# Designing a minibinder for a nucleotide adenylyltransferase

A lysine, with its long stem and charged tip, sits beside a histidine on a helix of our target, the probable nicotinate-nucleotide adenylyltransferase of a Clostridiales bacterium.

Target sequence: MRLGIMGGTFDPIHLGHLHVARVALREAALDSVLFLPDGDPPHKQPGASGADRLKMTQLAIKQDPAFWVSDMELRRPGRTYTVDTLMALLKEDPARELHYLIGADTLFQFPSWKTAHKVATLCSMLVVPRPGTDLDEVRWFMRKLFADFGLQSSLLSQPGPDISSTQIRERVKAGEDISALVSRAVALYIAENGLYRPAPSQNNKQD

Starting minibinder, 74 residues: MELDRATKRRLARIILDGLENGQRSPDFDPDRTDGDPDDIAILREFFADARASGETARARIRALFVEVYDDFPD

Backbone model:
């Protein structure tokens, strides 16, 4: 079965992530998309815990039967490499055809991956364009990666909306509305759990 | 084609070394590898068997890598 893989911190998951996953589902004829919240890397300080990021992802995808989420990368201590995730998924079901969603900027770094040759054997890439990216440069680089690594890839026809998790976290810190940037369920979860605020201004009184 | 696990691990290493030295998994050529001649002969049969069964070299290499995953150093 054709499985799309969308890795990310999802801090929080937003409408841009959901849009890209829907485009991939359609254009690559995927049977499903698996969202993989990553662990806390040593040099990054996520605004929300792994548990909160997982829950927000679950809430965001709840209404789409083709979208799934796994905590497999969150359960591993230390840094998780893409190759380990791909191997685990294929060990679980060797009949899977893995399609890894990758941003164009990250694709340009692919040759520097220690595991590039293994990854190119284990999956195909679905390249997500960004606004302002030179698509001819991306297509040329995709051909180069095929020549150099045998990496099969396709370029999605649409960039995601210009939404970032950083923008969302900054808006929440400033008390600004995020209802156009995340799903309603995620917005409510952020508010109810006080995520991304500098500090609670007061505790709720227990009655 | 039945191969013991130690042989599968050696083949996986030979394949990975070839990929790191400029080969591609769809067009992997055992005759462009370094290794024990007996292992290279087994590798030729490995890919010939894939072609005879309609499998791609890439698919066969993938299955090998997954099978020896726990023993396959980075």
């Amino acid at each position: 079965m054709r499985l799309g893989i969308m890795g990310g911190t999802f801090d929080p998951i937003h409408l841009g992530h959901l849009h890209v996953a829907r485009v991939a589902l359609r254009e690559a004829a995927l049977d499903s998309v698996l969202f993989l919240p990553d662990g806390d890397p040593p040099h990054k300080q996520p605004g929300a815990s792994g548990a909160d990021r997982l829950k927000m992802t679950q809430l965001a995808i709840k209404q789409d039967p083709a979208f799934w989420v796994s905590d497999m990368e969150l359960r591993r201590p230390g840094r998780t490499y893409t190759v380990d995730t791909l191997m685990a998924l294929l060990k679980e079901d060797p009949a899977r055809e893995l399609h890894y969603l990758i941003g164009a900027d990250t694709l340009f770094q692919f040759p520097s991956w220690k595991t590039a040759h293994k990854v190119a054997t284990l999956c195909s890439m679905l390249v997500v364009p960004r606004p302002g990216t030179d698509l001819d440069e991306v297509r040329w680089f995709m051909r180069k990666l095929f020549a150099d690594f045998g990496l099969q890839s396709s370029l999605l026809s649409q960039p995601g909306p210009d939404i970032s998790s950083t923008q969302i976290r900054e808006r929440v810190k400033a008390g600004e509305d995020i209802s156009a940037l995340v799903s309603r369920a995620v917005a409510l979860y952020i508010a109810e759990n006080g995520l991304y605020r500098p500090a609670p201004s007061q505790n709720n009184k227990q009655d | 084609m039945e191969l013991d696990r130690a042989t599968k691990r050696r083949l996986a290493r030979i394949i990975l070394d070839g990929l790191e030295n400029g080969q591609r998994s769809p067009d992997f050529d055992p005759d462009r590898t370094d290794g024990d001649p007996d292992d290279i002969a087994i590798l030729r049969e490995f890919f010939a068997d894939a072609r005879a069964s309609g499998e791609t070299a890439r698919a066969r290499i993938r299955a090998l890598f997954v099978e020896v995953y726990d023993d396959f150093p980075d």

All structures and binding effects here are computed, and only experiments could confirm them. Each design mutates the parent sequence, meaning the best binder so far, and is compared with it.

## 1. Ile61Val and Phe65Leu

Both mutations shrink hydrophobic residues in helix 3 of the starting binder, which has no reliable placement on the target. Is predicted binding stronger or weaker?

Weaker. The placement remains uncertain, so contacts cannot explain the loss.

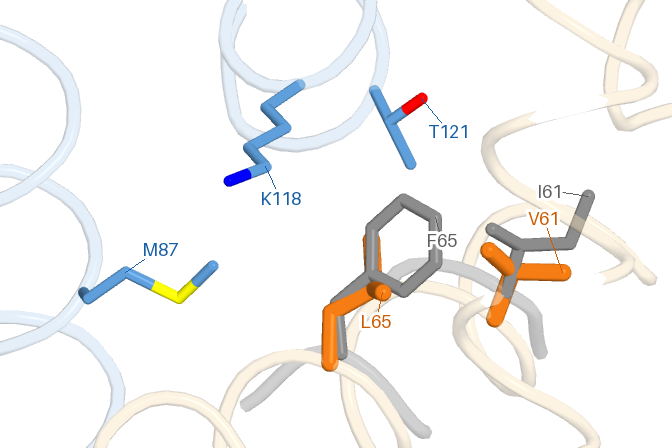
Ile61Val and Phe65Leu, with old side chains in gray, new ones in orange, and target Met87, Lys118 and Thr121 in blue. In every panel, a dashed line is a polar contact in that particular model; a bond that most other predictions lack is treated as absent in the text.

## 2. Glu20Leu, Gln23His, Arg24Asn and Arg58Gln

These polar residues lie in helix 1, the following loop and helix 3, with no trustworthy contacts to go on. What is the predicted effect on binding?

A reduction. Again no dependable complex emerges to suggest why, and the starting sequence stays.

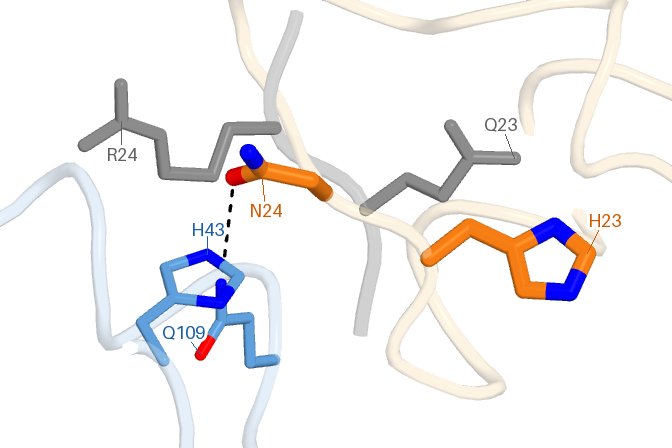
Gln23His and Arg24Asn near target His43 and Gln109, with the old binder laid onto the new pose.

## 3. Leu16Asp

A helix 1 leucine with no established partner becomes a short acid. Is this likely to harm binding?

No, a large benefit is predicted. The binder now docks convincingly, with Asp16 resting against target Lys118 and forming a salt bridge. That charge pair probably helps fix its orientation. This becomes the parent sequence.

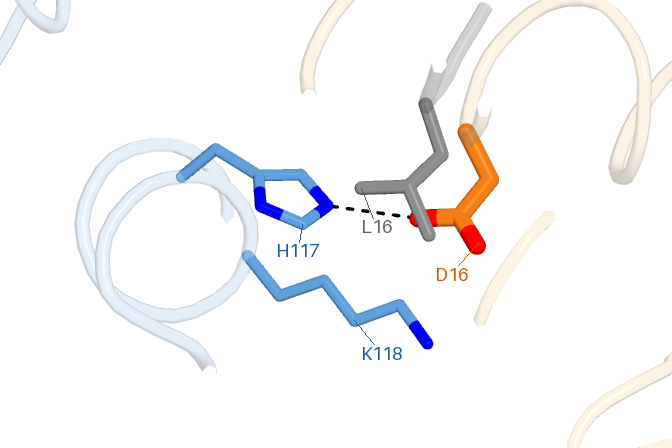
Leu16Asp with target His117 and Lys118.

## 4. Leu19Ile

Leu19 in helix 1 lies against target His117. Does moving its branch point toward the backbone make modelled binding stronger or weaker?

Weaker. Ile19 keeps the contact and adds a backbone hydrogen bond to His117, and binder Phe72 meets target Lys118. However, binder Tyr69 loses its hydrogen bond to target Asp84, suggesting that the new shape shifts the wider fit.

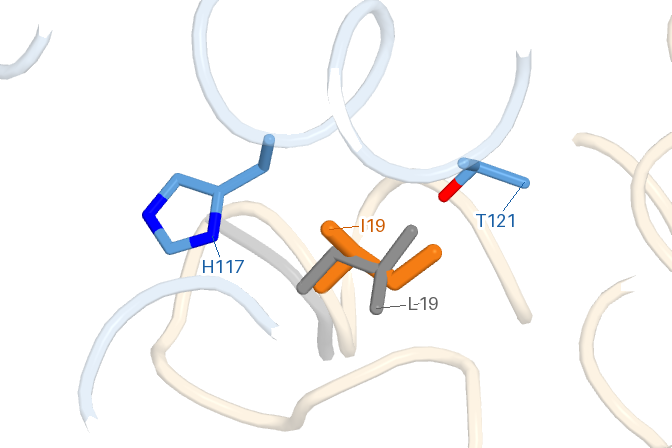
Leu19Ile with target His117 and Thr121.

## 5. Arg24Thr

Loop residue Arg24 hydrogen-bonds to the backbone of target Phe146 and lies along Asp148, Phe149 and Gly150. What does threonine do to predicted binding?

It improves it, and the mutation is kept. Thr24 retains only the contacts with target Phe149 and Gly150. A compact residue may fit this loop without the cost of immobilizing a long arginine.

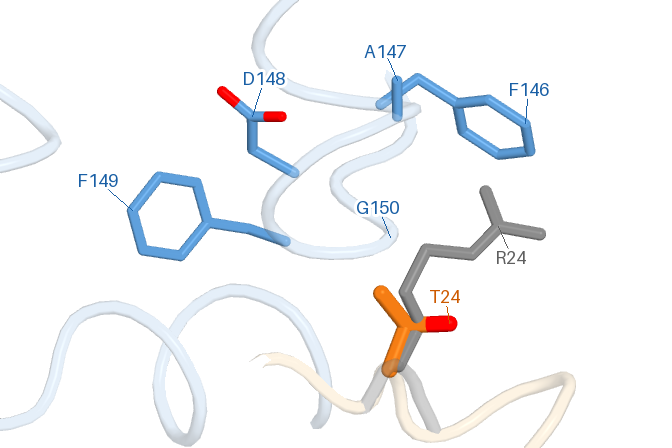
Arg24Thr with the target stretch from Phe146 to Gly150.

## 6. Phe47Met and Ala63Leu

Neither Phe47 in helix 2 nor Ala63 in helix 3 consistently touches the target. Are these mutations likely to be harmful?

No, they are predicted to help, and both carry forward. Neither new residue engages the target, and binder Tyr69 stops packing against target Asp84, so contacts do not explain the gain. The binder's own fold may benefit.

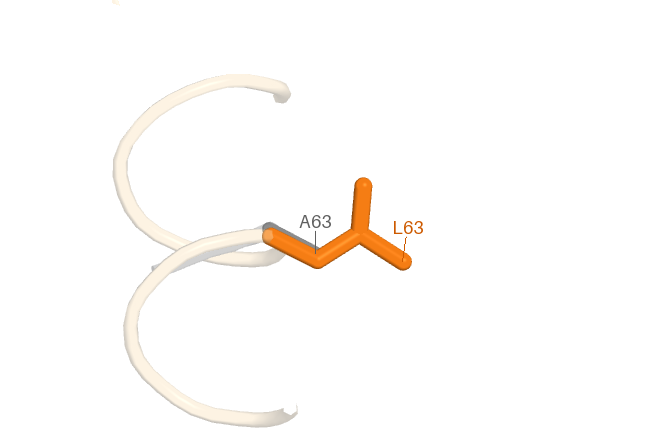
Ala63Leu, with no target residue close enough to draw.

## 7. Arg58Phe

From helix 3, Arg58 hydrogen-bonds to the backbone of target Ala120 and Cys123 and leans on Thr121. With phenylalanine, is computed binding stronger or weaker?

Much weaker. Phe58 still meets target Thr121, but its ring cannot donate hydrogen bonds, which probably accounts for much of the loss. Binder Glu20 also loses its hydrogen bond to target His117.

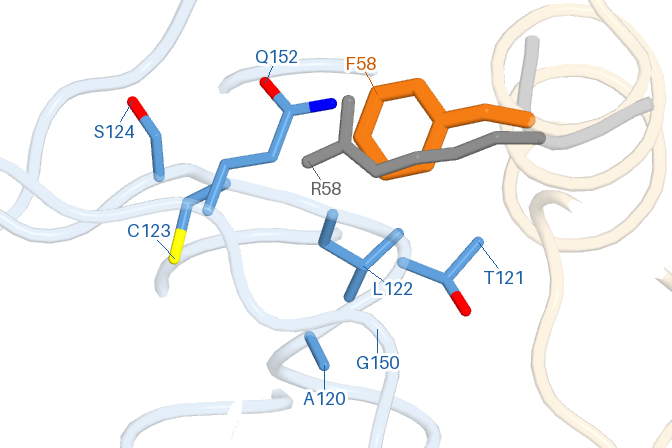
Arg58Phe with target Ala120, Thr121, Cys123 and their neighbors.

## 8. Leu19Val, Glu20Asp, Arg58Met and Tyr69Asp

Binder Leu19 and Glu20 contact target His117, Arg58 grips the target backbone, and the binder's loop residue Tyr69 rests on target Met87. What outcome is expected from shortening them all?

A large reduction, with no reliable docking left. Losing the arginine's hydrogen bonds is a plausible contributor, but the four effects cannot be separated.

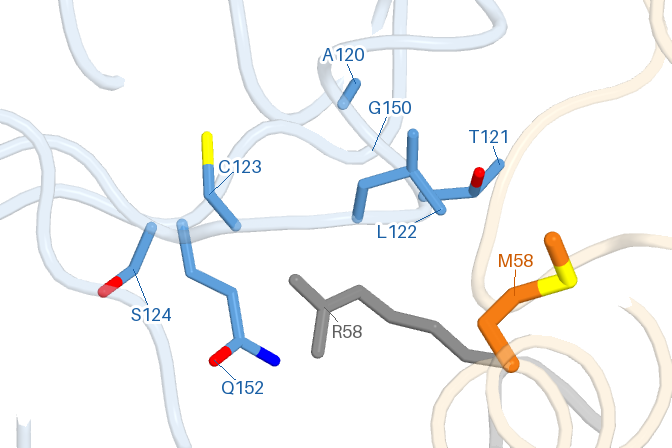
Arg58Met with target Ala120 through Ser124, Gly150 and Gln152.

## 9. Glu20Arg

Glu20 in helix 1 touches and hydrogen-bonds to target His117. Is reversing its charge likely to hurt binding?

No, the prediction is about neutral, and the parent sequence stays. Arg20 lies against target His117 without the hydrogen bond and approaches the positive Lys118. Contact from a long side chain may matter more here than its charge.

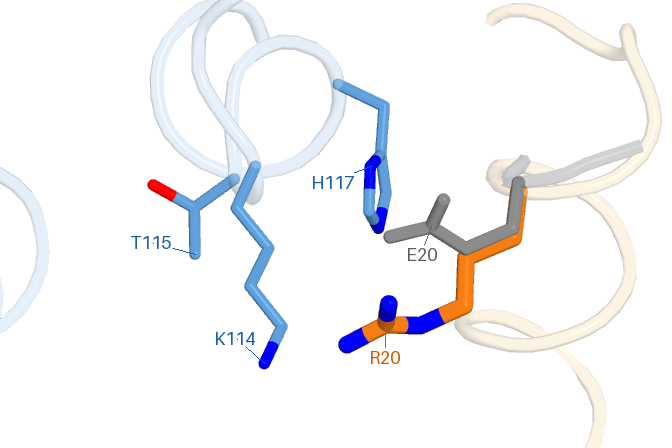
Glu20Arg with target Lys114, Thr115 and His117.

## 10. Glu20Arg, Pro26Gly, Thr33Ala and Phe72Asp

The same reversal beside target His117 joins three loop mutations. Pro26 touches target Gly150, while binder Thr33 and Phe72 have no lasting partners. Is predicted binding stronger or weaker?

Stronger, and all four enter the parent sequence. Arg20 stays against target His117, while the new loop residues make no persistent contact. Binder Arg58 gains a hydrogen bond to target Gln152, and binder Tyr69 a backbone hydrogen bond to target Lys91, although binder Arg5 brings a like charge near that lysine. Since Glu20Arg alone is neutral, the loop mutations probably contribute, perhaps by letting the binder settle differently.

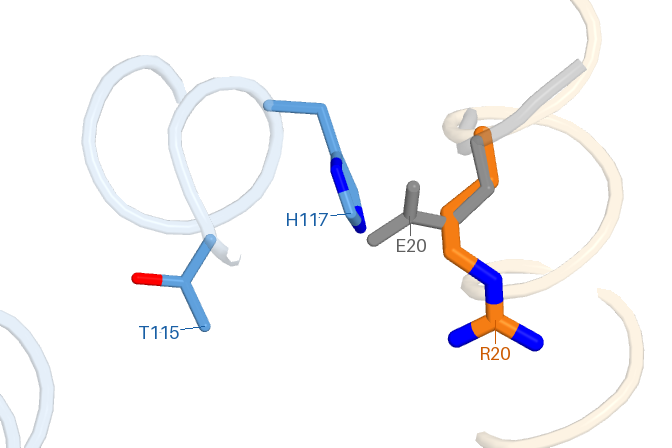
Glu20Arg with target Thr115 and His117.

## 11. Ile61Leu, Glu67Lys, Tyr69Phe and Asp72Glu

In helix 3, Ile61 meets target Thr121 and Glu67 grazes target Lys91. In the tail, Asp72 has no regular partner, while Tyr69 hydrogen-bonds to target Asp84 and Lys91 and touches Met87. Is this set likely to harm binding?

Yes, the predicted harm is large, and the binder's placement becomes uncertain. Removing the tyrosine hydroxyl or adding positive charge near target Lys91 could contribute, but neither is tested alone.

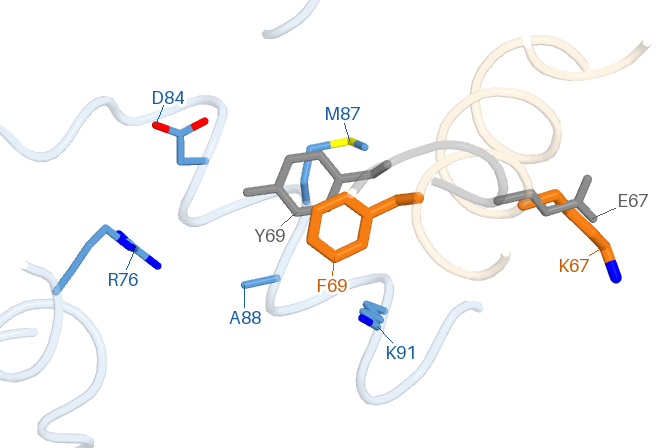
Glu67Lys and Tyr69Phe with target Asp84, Met87, Lys91 and nearby residues.

## 12. Arg62His

Arg62 in helix 3 lies across target Leu90 and Leu122. What is histidine's computed effect on binding?

A reduction. The binder adopts a different pose, with His62 touching target Leu90 and Pro94 and hydrogen-bonding to the backbone of Pro94 and Arg96. Arginine's long stem may bridge the two leucines better than a short ring.

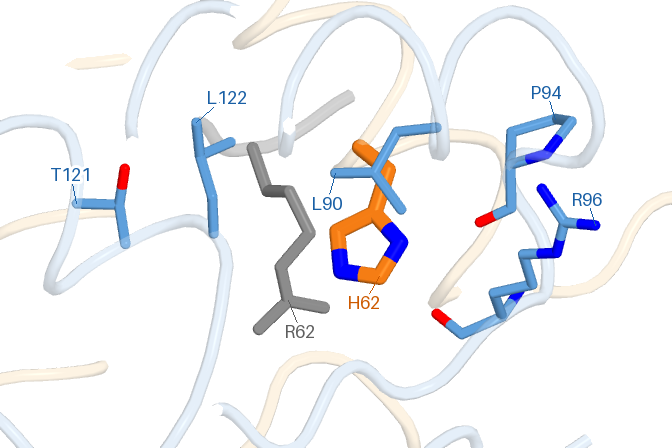
Arg62His with target Leu90, Pro94, Arg96, Thr121 and Leu122.

## 13. Arg20Phe and Asp72Asn

Arg20 rests on target His117, while binder Asp72 has no stable contact. With both charges removed, is modelled binding stronger or weaker?

Weaker. Phe20 keeps the histidine contact, but binder Arg58 loses its bond to target Gln152, and binder Phe65 leaves target Met87 and Lys118. The cost may therefore arise along helix 3, through either mutation.

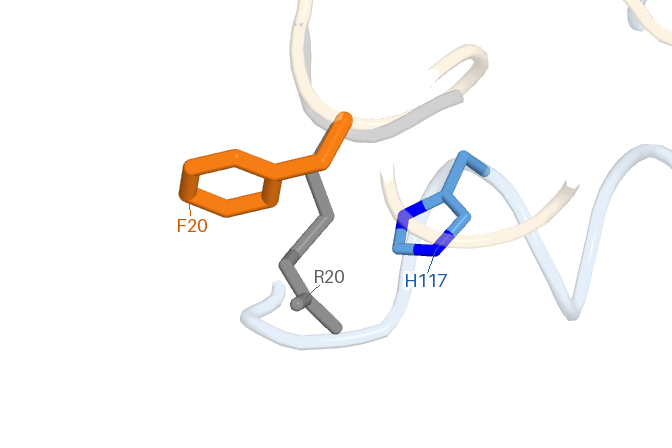
Arg20Phe with target His117.

## 14. Asp16Thr

Asp16 now hydrogen-bonds to target His117 as well as pairing with Lys118. What happens to predicted binding with threonine?

It falls. Thr16 only brushes the lysine, and both polar links disappear. Being small and polar seems insufficient where a negative charge can find a partner.

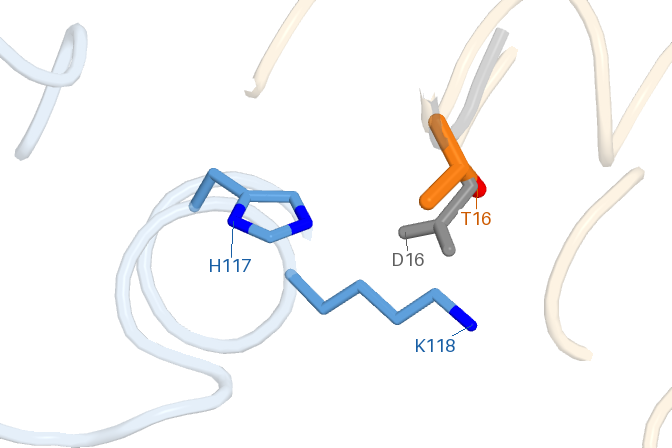
Asp16Thr with target His117 and Lys118.

## 15. Asp16Leu, Ser25Pro, Thr56Ser and Phe65Trp

Asp16 holds the salt bridge, and loop residue Ser25 hydrogen-bonds to target Thr121. Binder Thr56 sits in a loop without a steady partner, while Phe65 spans target Met87, Lys118 and Thr121. Are these mutations likely to be harmful?

Yes, a large loss is predicted. Leu16 and Pro25 keep contact but forfeit their polar bonds, and Trp65 misses target Met87. Binder Arg58 trades its bond with target Gln152 for one to the Gly150 backbone, and binder Leu19 gains a backbone bond to target His117. These additions apparently cannot offset the losses.

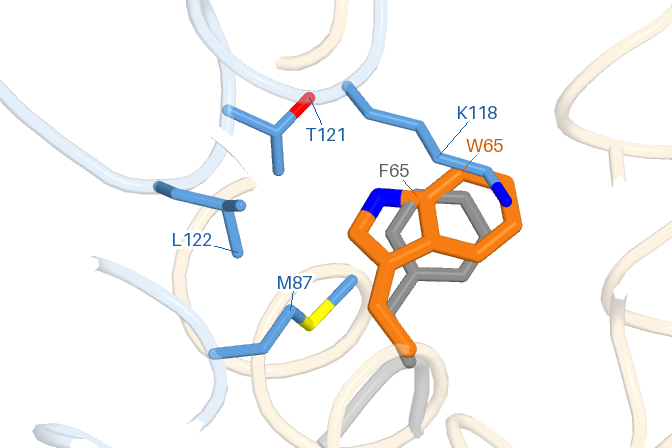
Phe65Trp with target Met87, Lys118, Thr121 and Leu122.

## 16. Arg20Lys

This swaps one long, positive residue for another against target His117. Is expected binding stronger or weaker?

Neither; it is about equal, and arginine stays. Lys20 only skims the histidine, and binder Phe65 loses contact with target Met87, suggesting some tolerance in both contacts.

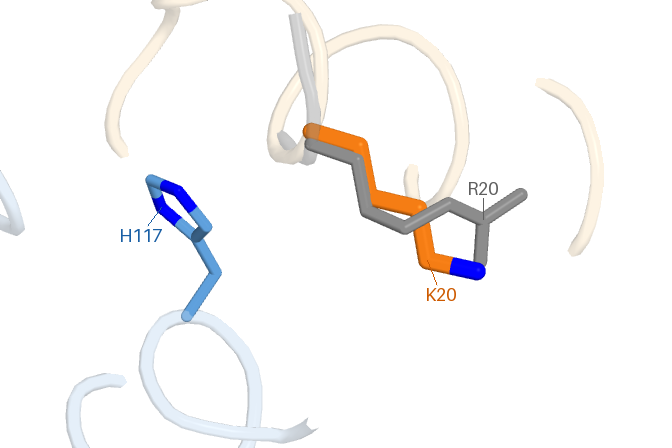
Arg20Lys with target His117.

## 17. Thr24Arg, Ser25Ala, Arg62Lys and Tyr69Phe

Thr24 meets target Phe149 and Gly150, and Arg62 spans the target's two leucines. Binder Ser25 and Tyr69 hydrogen-bond to target Thr121 and Asp84, respectively. What is the predicted binding outcome?

A reduction. Arg24 and Lys62 add bonds to the target backbone at Phe146 and Arg96, and binder Phe69 shifts onto target Lys118. However, the hydrogen bonds to target Thr121, Asp84 and Gln152 vanish, which may outweigh those gains. The set also undoes the helpful mutation of design 5.

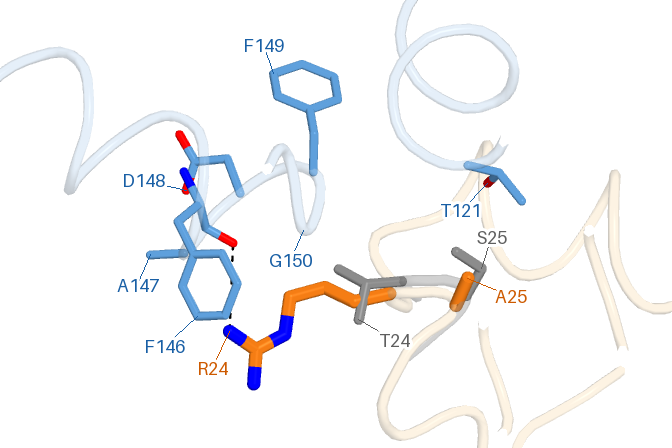
Thr24Arg and Ser25Ala with target Thr121 and Phe146 through Gly150.

## 18. Leu19Glu and Arg20Met

Both original helix 1 residues lie against target His117. Is replacing them likely to harm binding?

Yes, predicted binding drops sharply. Glu19 still meets the histidine, while Met20 hardly reaches it. Burying a charge in place of leucine could be costly, though this pair does not isolate the cause.

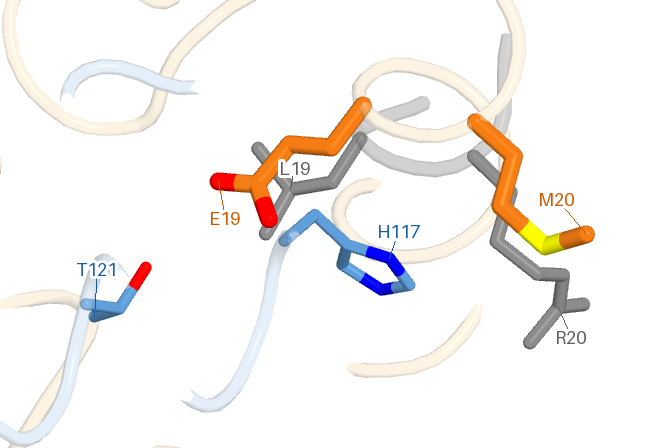
Leu19Glu and Arg20Met with target His117 and Thr121.

## What this target wants

Design 10 is the best overall, predicted to bind far better than the start and with a confidently modelled interface. It carries Leu16Asp, Glu20Arg, Arg24Thr, Pro26Gly, Thr33Ala, Phe47Met, Ala63Leu and Phe72Asp.

Final sequence: MELDRATKRRLARIIDDGLRNGQTSGDFDPDRADGDPDDIAILREFMADARASGETARARIRLLFVEVYDDDPD

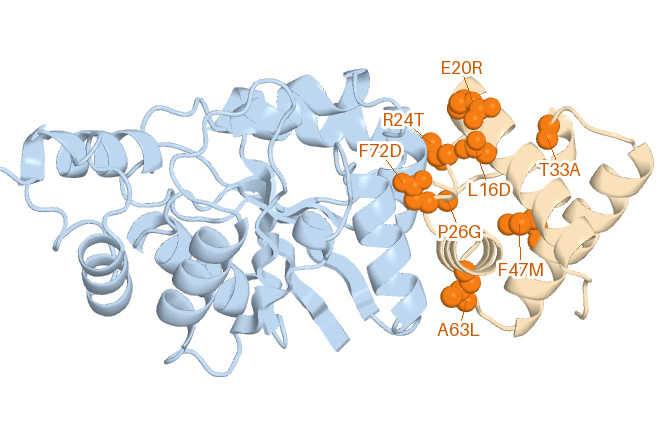
The final complex, with the target pale blue, the binder pale orange, and side chains that differ from the start as orange spheres.

The predictions most clearly favor two polar anchors on the binder. One is aspartate at 16, pairing with target Lys118 and His117. The other is arginine at 58, bonding to target Gln152 and the backbone of Ala120 and Cys123.

Around these, they favor leucine at 19 and a long, charged residue of either sign at 20, both against target His117. Compact threonine at 24 suits target Phe149 and Gly150, and arginine at 62 spans target Leu90 and Leu122. The best model also retains the binder's hydroxyl-bearing Ser25 and Tyr69 and hydrophobic Ile61 and Phe65, although these are tested only in groups. Binder Val66, against target Leu90 and Lys91, is untested.

The predictions argue against an uncharged residue at 16, isoleucine at 19, phenylalanine at 58 and histidine at 62. They also discourage gaining new contacts at the expense of the existing salt bridge and the hydrogen bonds made by Arg58.